The surface our binder covers is mostly helical, with acidic side chains lying beside exposed hydrophobic ones and a short stretch of loop. It belongs to a virulence factor domain-containing protein from Kouleothrix.

Here is the target: MASYQIMYWADIPVQVRAKGAGGRAKALLPERFQEAVDLAAMSVGWIGSDEYTNAYHWGSEQERDGTAQEVVDAVVAEIEAQHPRVDWRATVNTIRAATETGG

And here is the starting nanobody: QVKLEESGGGLVQAGGSLRLSCAASGRTSGVVLMGWFRQTPGKERELVAAISVSDDTPHYADSVKGRFTISRDNAKSTVYLQMNSLKPEDTAVYYCAALDKPRQAGYWGPGTQVTVSS

Modelled complex:
């Protein structure tokens, strides 16, 4: 049994960490996820700003059978399978909708 | 510092073609993405196309897919945008952009006007 969290930039996953049986583990998602973050951030004009940095956050803790490393590997594989492409344009639309009323 | 210079903009009739070039100079070893944004008056700057420096993977806005092609000359840190089948709605100032490895530094060129007449 291990608990894990997914790190997101806005709604794009970028990293997984776990703790429990076997200690602690973490892994980055494949590079295409960070590239998606970069494309979204450039599109909304957040590169070099507090908004870019503040968009990183850890999701809720979840539990899963296995060692910390086994859980990280399994969760990364599931996220990859769920995202054959990373839909960064949807993320941009969500960001713009959220900032439209504050502007 | 990364310095970007665009060229190739101008006036063209609908259905025509233009090729934009963007030369990057200075400390370019940390650049991981290069691309093109465009802006019309009163609107937000929008991504047109981008290319990954590591593997030349291209990314396109839906409005330009099939008409525009982004490419890169690895030896010269130069990015090209081949714009075919141009439409009046493609009229905008086109900005070259680069993302430095720290991911906190975005660089922009001064922009080049593209005007597509009907």
């Amino acid at each position: 049994m291990a608990s894990y969290q997914i790190m997101y930039w806005a709604d794009i996953p970028v990293q997984v960490r776990a703790k429990g049986a076997g200690g602690r583990a973490k892994a980055l998602l494949p590079e295409r996820f960070q590239e998606a973050v970069d494309l979204a951030a450039m599109s909304v004009g957040w590169i070099g700003s507090d908004e870019y940095t503040n968009a990183y956050h850890w999701g809720s803790e979840q539990e899963r059978d296995g060692t910390a490393q086994e859980v990280v590997d399994a969760v990364v594989a599931e996220i990859e399978a769920q995202h054959p492409r990373v839909d960064w344009r949807a993320t941009v639309n969500t960001i713009r909708a959220a900032t439209e009323t504050g502007g | 510092q990364v310095k970007l210079e665009e060229s190739g903009g101008g006036l063209v009739q609908a259905g025509g073609s233009l090729r934009l070039s963007c030369a990057a100079s200075g400390r370019t070893s940390g650049v991981v993405l290069m691309g093109w944004f465009r802006q019309t008056p009163g609107k937000e700057r929008e991504l047109v196309a981008a290319i990954s420096v590591s593997d030349d993977t291209p990314h396109y806005a839906d409005s330009v897919k099939g008409r525009f092609t982004i490419s890169r000359d690895n030896a010269k840190s130069t990015v090209y945008l081949q714009m075919n089948s141009l439409k009046p709605e493609d009229t905008a100032v086109y900005y070259c952009a680069a993302l430095d490895k720290p991911r906190q530094a975005g660089y922009w060129g001064p922009g080049t006007q593209v005007t597509v007449s009907s």

Every structure here comes from a model, and every effect on binding is predicted by scoring it, not measured. Numbering runs sequentially along each chain.

At the outset, the binder's Leu33, Phe37 and Leu99 cover a patch formed by target Asp38, Leu39, Met42, Ser43 and Ile47. Changes are always in the binder, and each mutant is built from and compared with the best so far, our working design.

We begin in CDR3 with Arg103 to Gly. The arginine has no stable partner, and the score is essentially unmoved. Glycine only grazes the target, while a few contacts shift elsewhere.

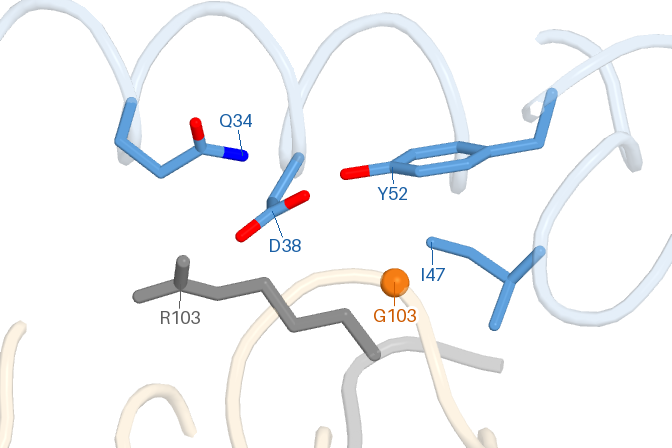
Arg103 to Gly near target Gln34, Asp38, Ile47 and Tyr52, with the old side chain gray, the new orange and target residues blue. Each close-up shows one of several predicted models, with close polar atoms joined by dashes; the discussion ignores those that don't recur across predictions.

Now take that same unengaged Arg103 to Lys. Predicted binding stays level. Lysine finds no lasting partner either, so this side chain seems to matter little, and we keep arginine.

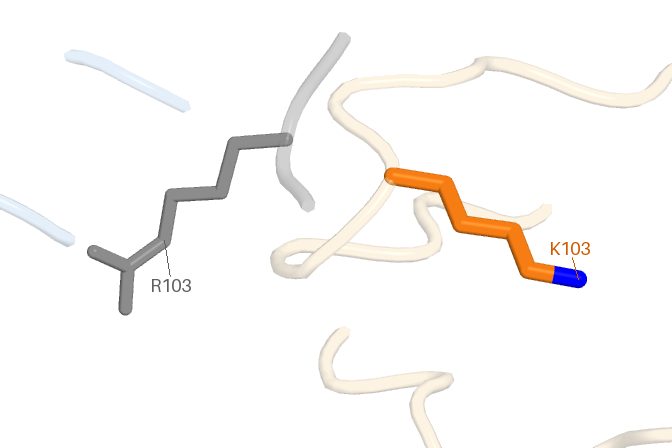
Arg103 to Lys, with the old binder overlaid on the new pose.

Nearby we change Lys101 to Arg, where the lysine also lacks a steady contact. This is predicted to boost binding. Arginine forms salt bridges with target Glu31 and Asp38 and rests against Gln34. The charge is unchanged, so its longer reach and broad guanidinium group probably make the difference. Arg101 joins the working design.

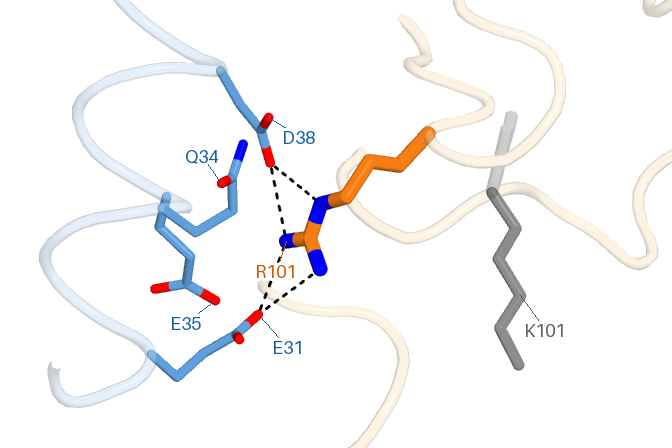
Lys101 to Arg beside target Glu31, Gln34, Glu35 and Asp38.

What about Arg101 to Asn, replacing the residue that bridges those acids? The mutant is inferior by the score. Asparagine hydrogen-bonds to target Asp38, but a short, neutral side chain apparently cannot substitute for the salt bridges.

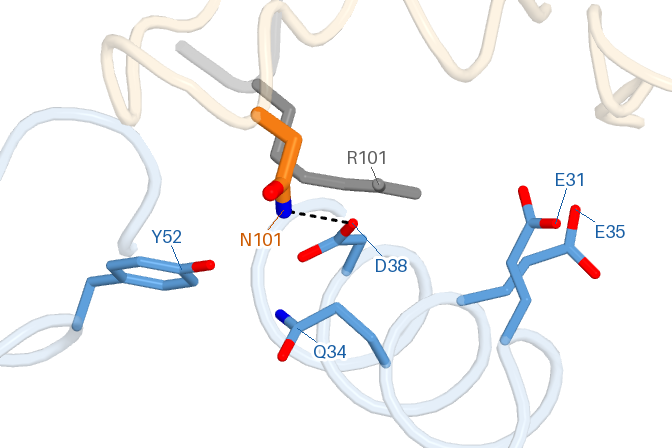
Arg101 to Asn with target Glu31, Gln34 and Asp38.

Next comes Ala98 to Asp, at a CDR3 position that brushes target Met42. It is predicted to diminish binding greatly. Aspartate makes no stable contact, and other binder residues lose their hold on target Ser43, Gly48 and Arg96. A charge so near the hydrophobic patch may unsettle the fit.

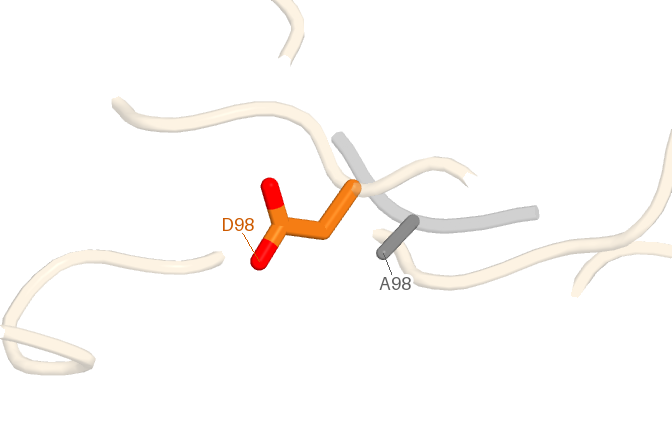
Ala98 to Asp in the binder.

We then combine Ala50 to Ile, Arg101 to Pro and Gly106 to Val. Ala50, in CDR2, skims target Leu39, Arg101 holds its salt bridges, and Gly106, in CDR3, skims target Ile47. By the score, this is far inferior. The model cannot place the binder reliably. Losing Arg101 is a plausible cause, though this mutant cannot separate the changes.

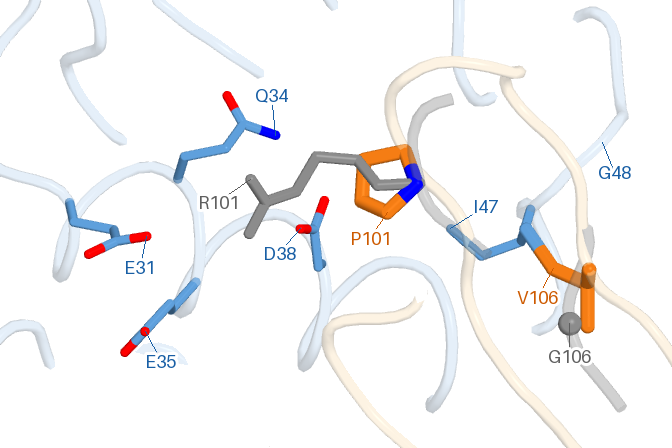
Arg101 to Pro and Gly106 to Val near target Glu31, Asp38, Ile47 and Gly48.

In CDR1, we take Leu33 to Val, where leucine lies against target Asp38 and Leu39. Predicted binding diminishes. Valine keeps both neighbours, but contacts with target Glu35, Met42 and Arg96 drop away elsewhere. Perhaps the shorter side chain alters how the binder sits.

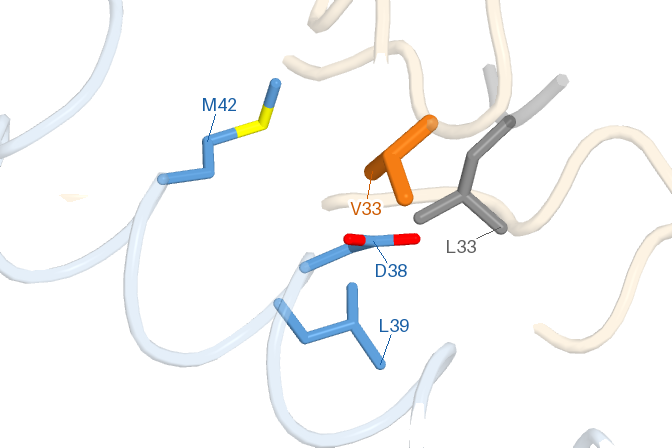
Leu33 to Val against target Asp38, Leu39 and Met42.

Now consider Val32 to Phe, Leu33 to Gly and Gln104 to Tyr. Val32 grazes target Asp38 beside the packed Leu33, while Gln104 meets target Tyr52 and shares a backbone hydrogen bond with Gly48. The combination scores as inferior. The binder shifts, with Phe32 covering target Glu35, Asp38 and Leu39, and Gly33 and Tyr104 hardly engaging. The new contacts seemingly fail to repay those lost.

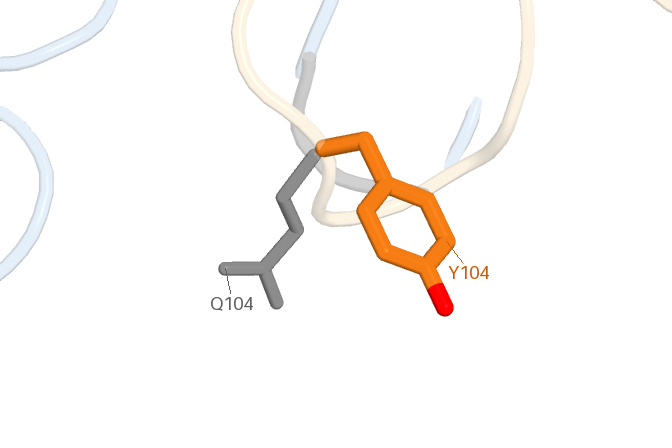
Gln104 to Tyr, with the old binder superimposed on the new pose.

Another mutant joins Leu33 to Gln, Leu99 to Ala and Tyr107 to Ile. The leucines together cover target Asp38, Leu39, Met42 and Ile47, whereas Tyr107 has no regular partner. Binding is predicted to diminish sharply. No dependable pose emerges, possibly because so much hydrophobic packing goes at once.

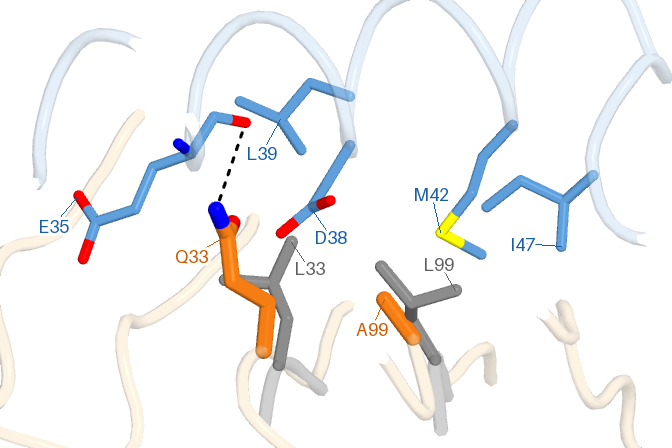
Leu99 to Ala and Leu33 to Gln by target Asp38, Leu39, Met42 and Ile47.

Suppose we change Leu99 to Arg, where the CDR3 leucine touches target Asp38, Met42 and Ile47. The result is superior by the score. Arginine preserves that packing and adds a salt bridge to target Asp38 and a hydrogen bond to Tyr52. Its hydrocarbon stem likely stands in for leucine while its tip serves the polar groups. Although binder Gln104 loosens its contacts, we carry Arg99 forward.

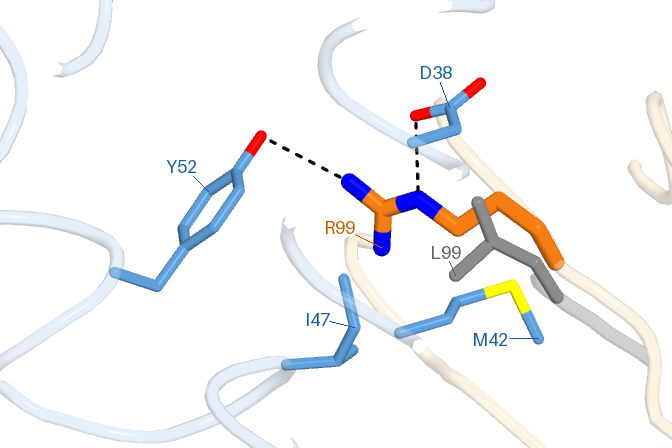
Leu99 to Arg among target Asp38, Met42, Ile47 and Tyr52.

On that background come Val32 to Trp, Ser52 to Thr and Arg101 to Val. Val32 lightly touches the acidic helix, Ser52 in CDR2 hydrogen-bonds to target Glu35, and Arg101 pairs with target Glu31 and Asp38. This mutant scores as far inferior. Its placement is too uncertain to read contacts, but lost salt bridges and added bulk could both contribute.

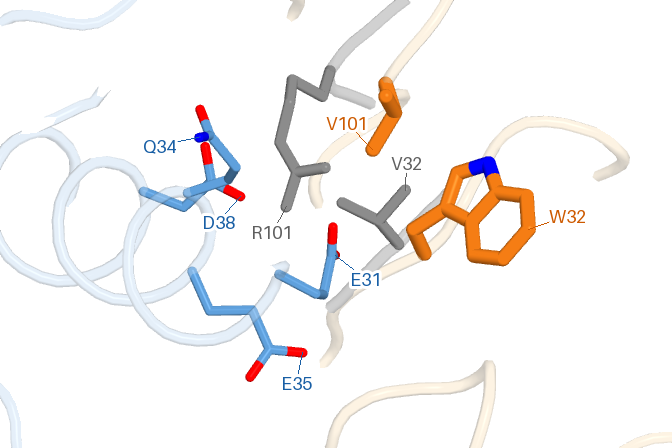
Arg101 to Val and Val32 to Trp, overlaid on the earlier pose, near target Glu31, Gln34, Glu35 and Asp38.

Next are Arg99 to Leu, Arg101 to Lys and Gln104 to Phe. Both arginines engage target Asp38, and glutamine now just brushes target Ile47 and Gly48. Predicted binding is greatly diminished. Phenylalanine reaches target Tyr52, but Leu99 offers only packing and Lys101 has no steady partner. Undoing both earlier gains probably explains much of the drop.

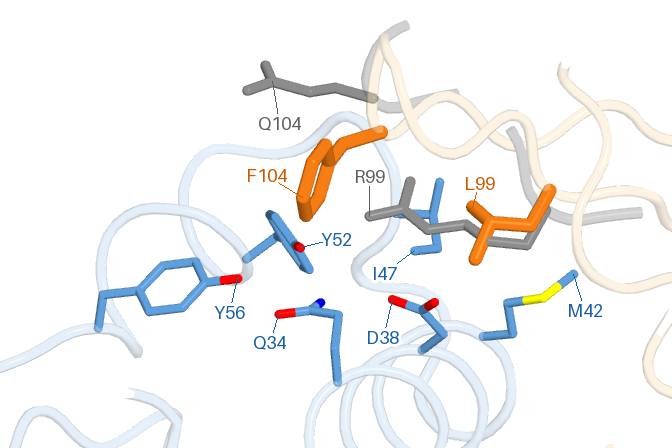
Arg99 to Leu and Gln104 to Phe with target Asp38, Met42, Ile47 and Tyr52.

Back in CDR1, Val32 to Ala trims a residue in slight contact with target Glu35 and Asp38. It proves inferior by the score. Alanine has no lasting contact, though so small a loss does not clearly explain the result.

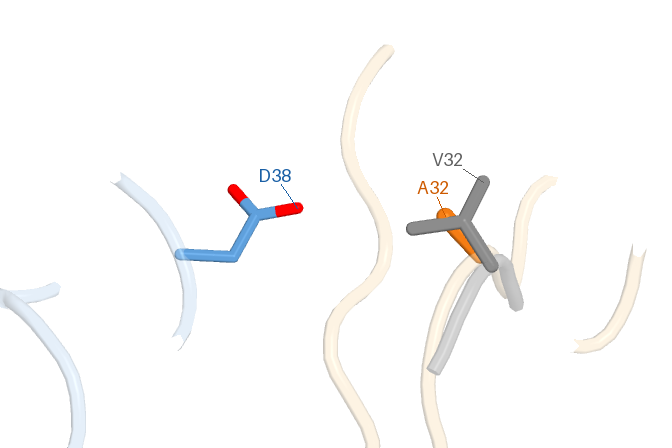
Val32 to Ala beside target Asp38.

We now combine Pro58 to Thr, Gln104 to Asn and Gly106 to Glu. Pro58, in CDR2, has no stable partner, and the other two skim the target loop around Ile47. Together they are predicted to boost binding. Asn104 settles against target Tyr52 and Glu106 against Ile47, while Thr58 stays unengaged. The binder's framework Glu44 also gains a salt bridge to target Arg96. We cannot assign credit from this mutant alone, and all three changes enter the working design.

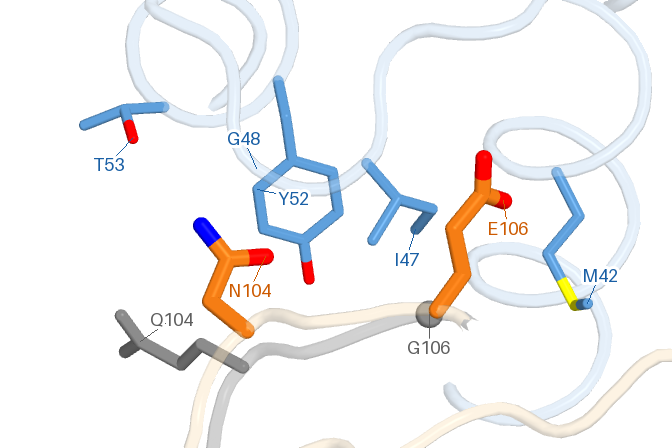
Gln104 to Asn and Gly106 to Glu near target Ile47, Gly48 and Tyr52.

Then we take Asn104 to Gln, lengthening the residue that rests on target Tyr52. By the score, that is inferior. Glutamine merely grazes target Ile47 and Gly48, suggesting that the shorter amide fits better in this setting. Asn104 stays.

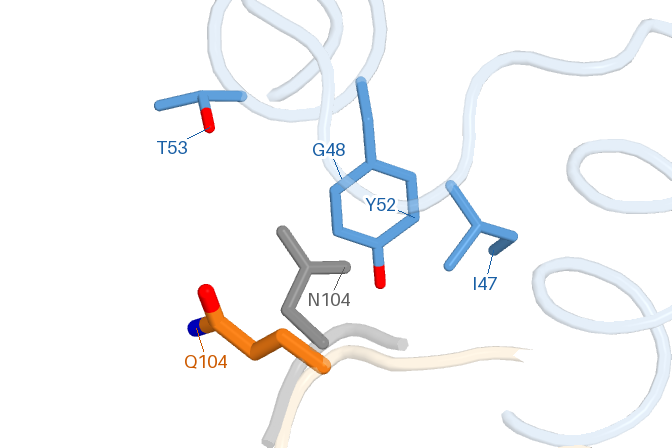
Asn104 to Gln with target Ile47, Gly48, Tyr52 and Thr53.

Now consider Arg101 to Pro on its own, where the arginine pairs with target Glu31 and Asp38 and leans on Gln34. This is predicted to diminish binding severely. The model no longer settles on a trustworthy pose. Proline cannot form the salt bridges, and since it fares worse than asparagine did, its rigid backbone may also distort CDR3. Arg101 remains in the working design.

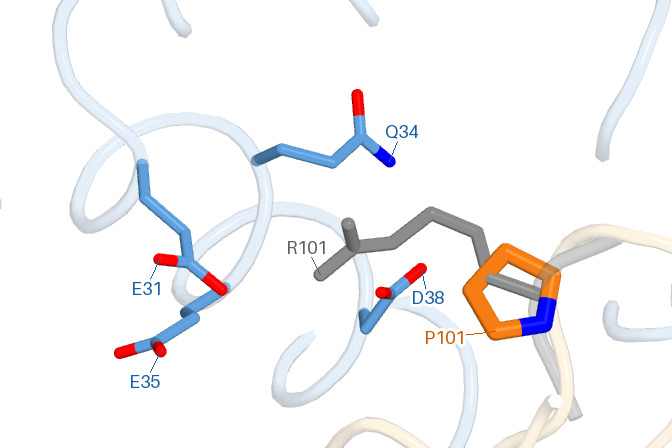
Arg101 to Pro near target Glu31, Gln34, Glu35 and Asp38.

Further along CDR3, Ala105 to Arg replaces a residue at the fringe of target Ile47. Predicted binding is about the same. Arginine makes only the same glancing contact, so extra positive charge without a partner appears to add nothing. We keep alanine.

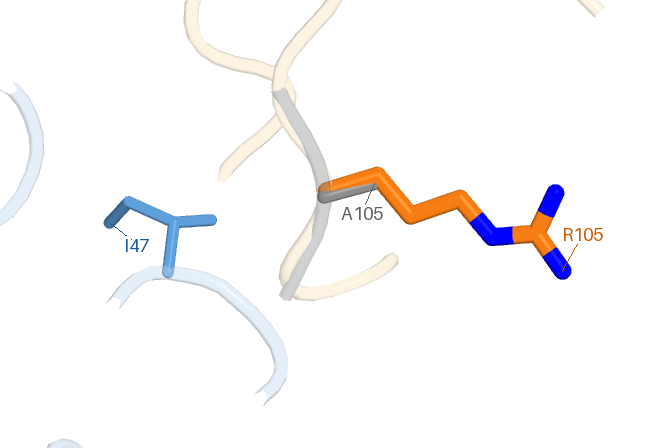
Ala105 to Arg beside target Ile47.

The best design overall therefore carries Pro58 to Thr, Leu99 to Arg, Lys101 to Arg, Gln104 to Asn and Gly106 to Glu. It is far superior to the start by the score, and its interface is modelled with confidence.

Here is its sequence: QVKLEESGGGLVQAGGSLRLSCAASGRTSGVVLMGWFRQTPGKERELVAAISVSDDTTHYADSVKGRFTISRDNAKSTVYLQMNSLKPEDTAVYYCAARDRPRNAEYWGPGTQVTVSS

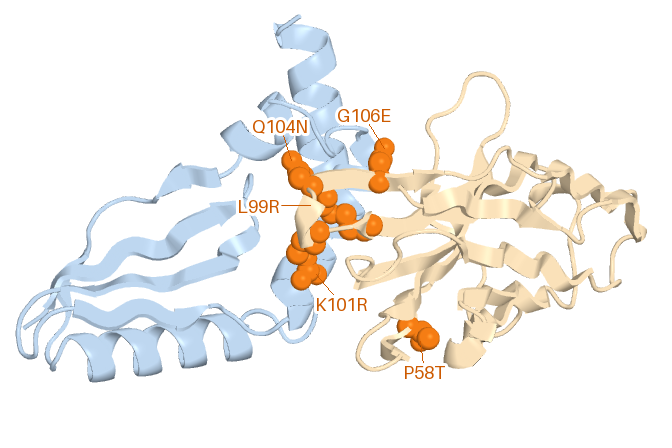
The final complex, with the target pale blue, the binder pale orange and side chains that differ from the start as orange spheres.

So what does this target want? The predictions favor arginines at binder positions 99 and 101, where they can reach target Asp38 and, from 101, Glu31. Lysine is no substitute at 101, and positive charge at 103 or 105 brings no evident benefit. They favor leucine at 33 over target Leu39, valine over alanine at 32, and a short amide at 104 against target Tyr52. Glu106 packs against target Ile47, although neither its contribution nor that of binder Thr58 is isolated.

Around these, the best design keeps binder Ser52 and His59 hydrogen-bonded to target Glu35. Its framework takes part too, with hydrophobic Phe37 on target Met42, Leu47 on target Trp88, and acidic Glu44 paired with target Arg96. The predictions argue against aspartate at 98, against shrinking the side chains that cover the hydrophobic patch, and against giving up Arg101, especially for proline.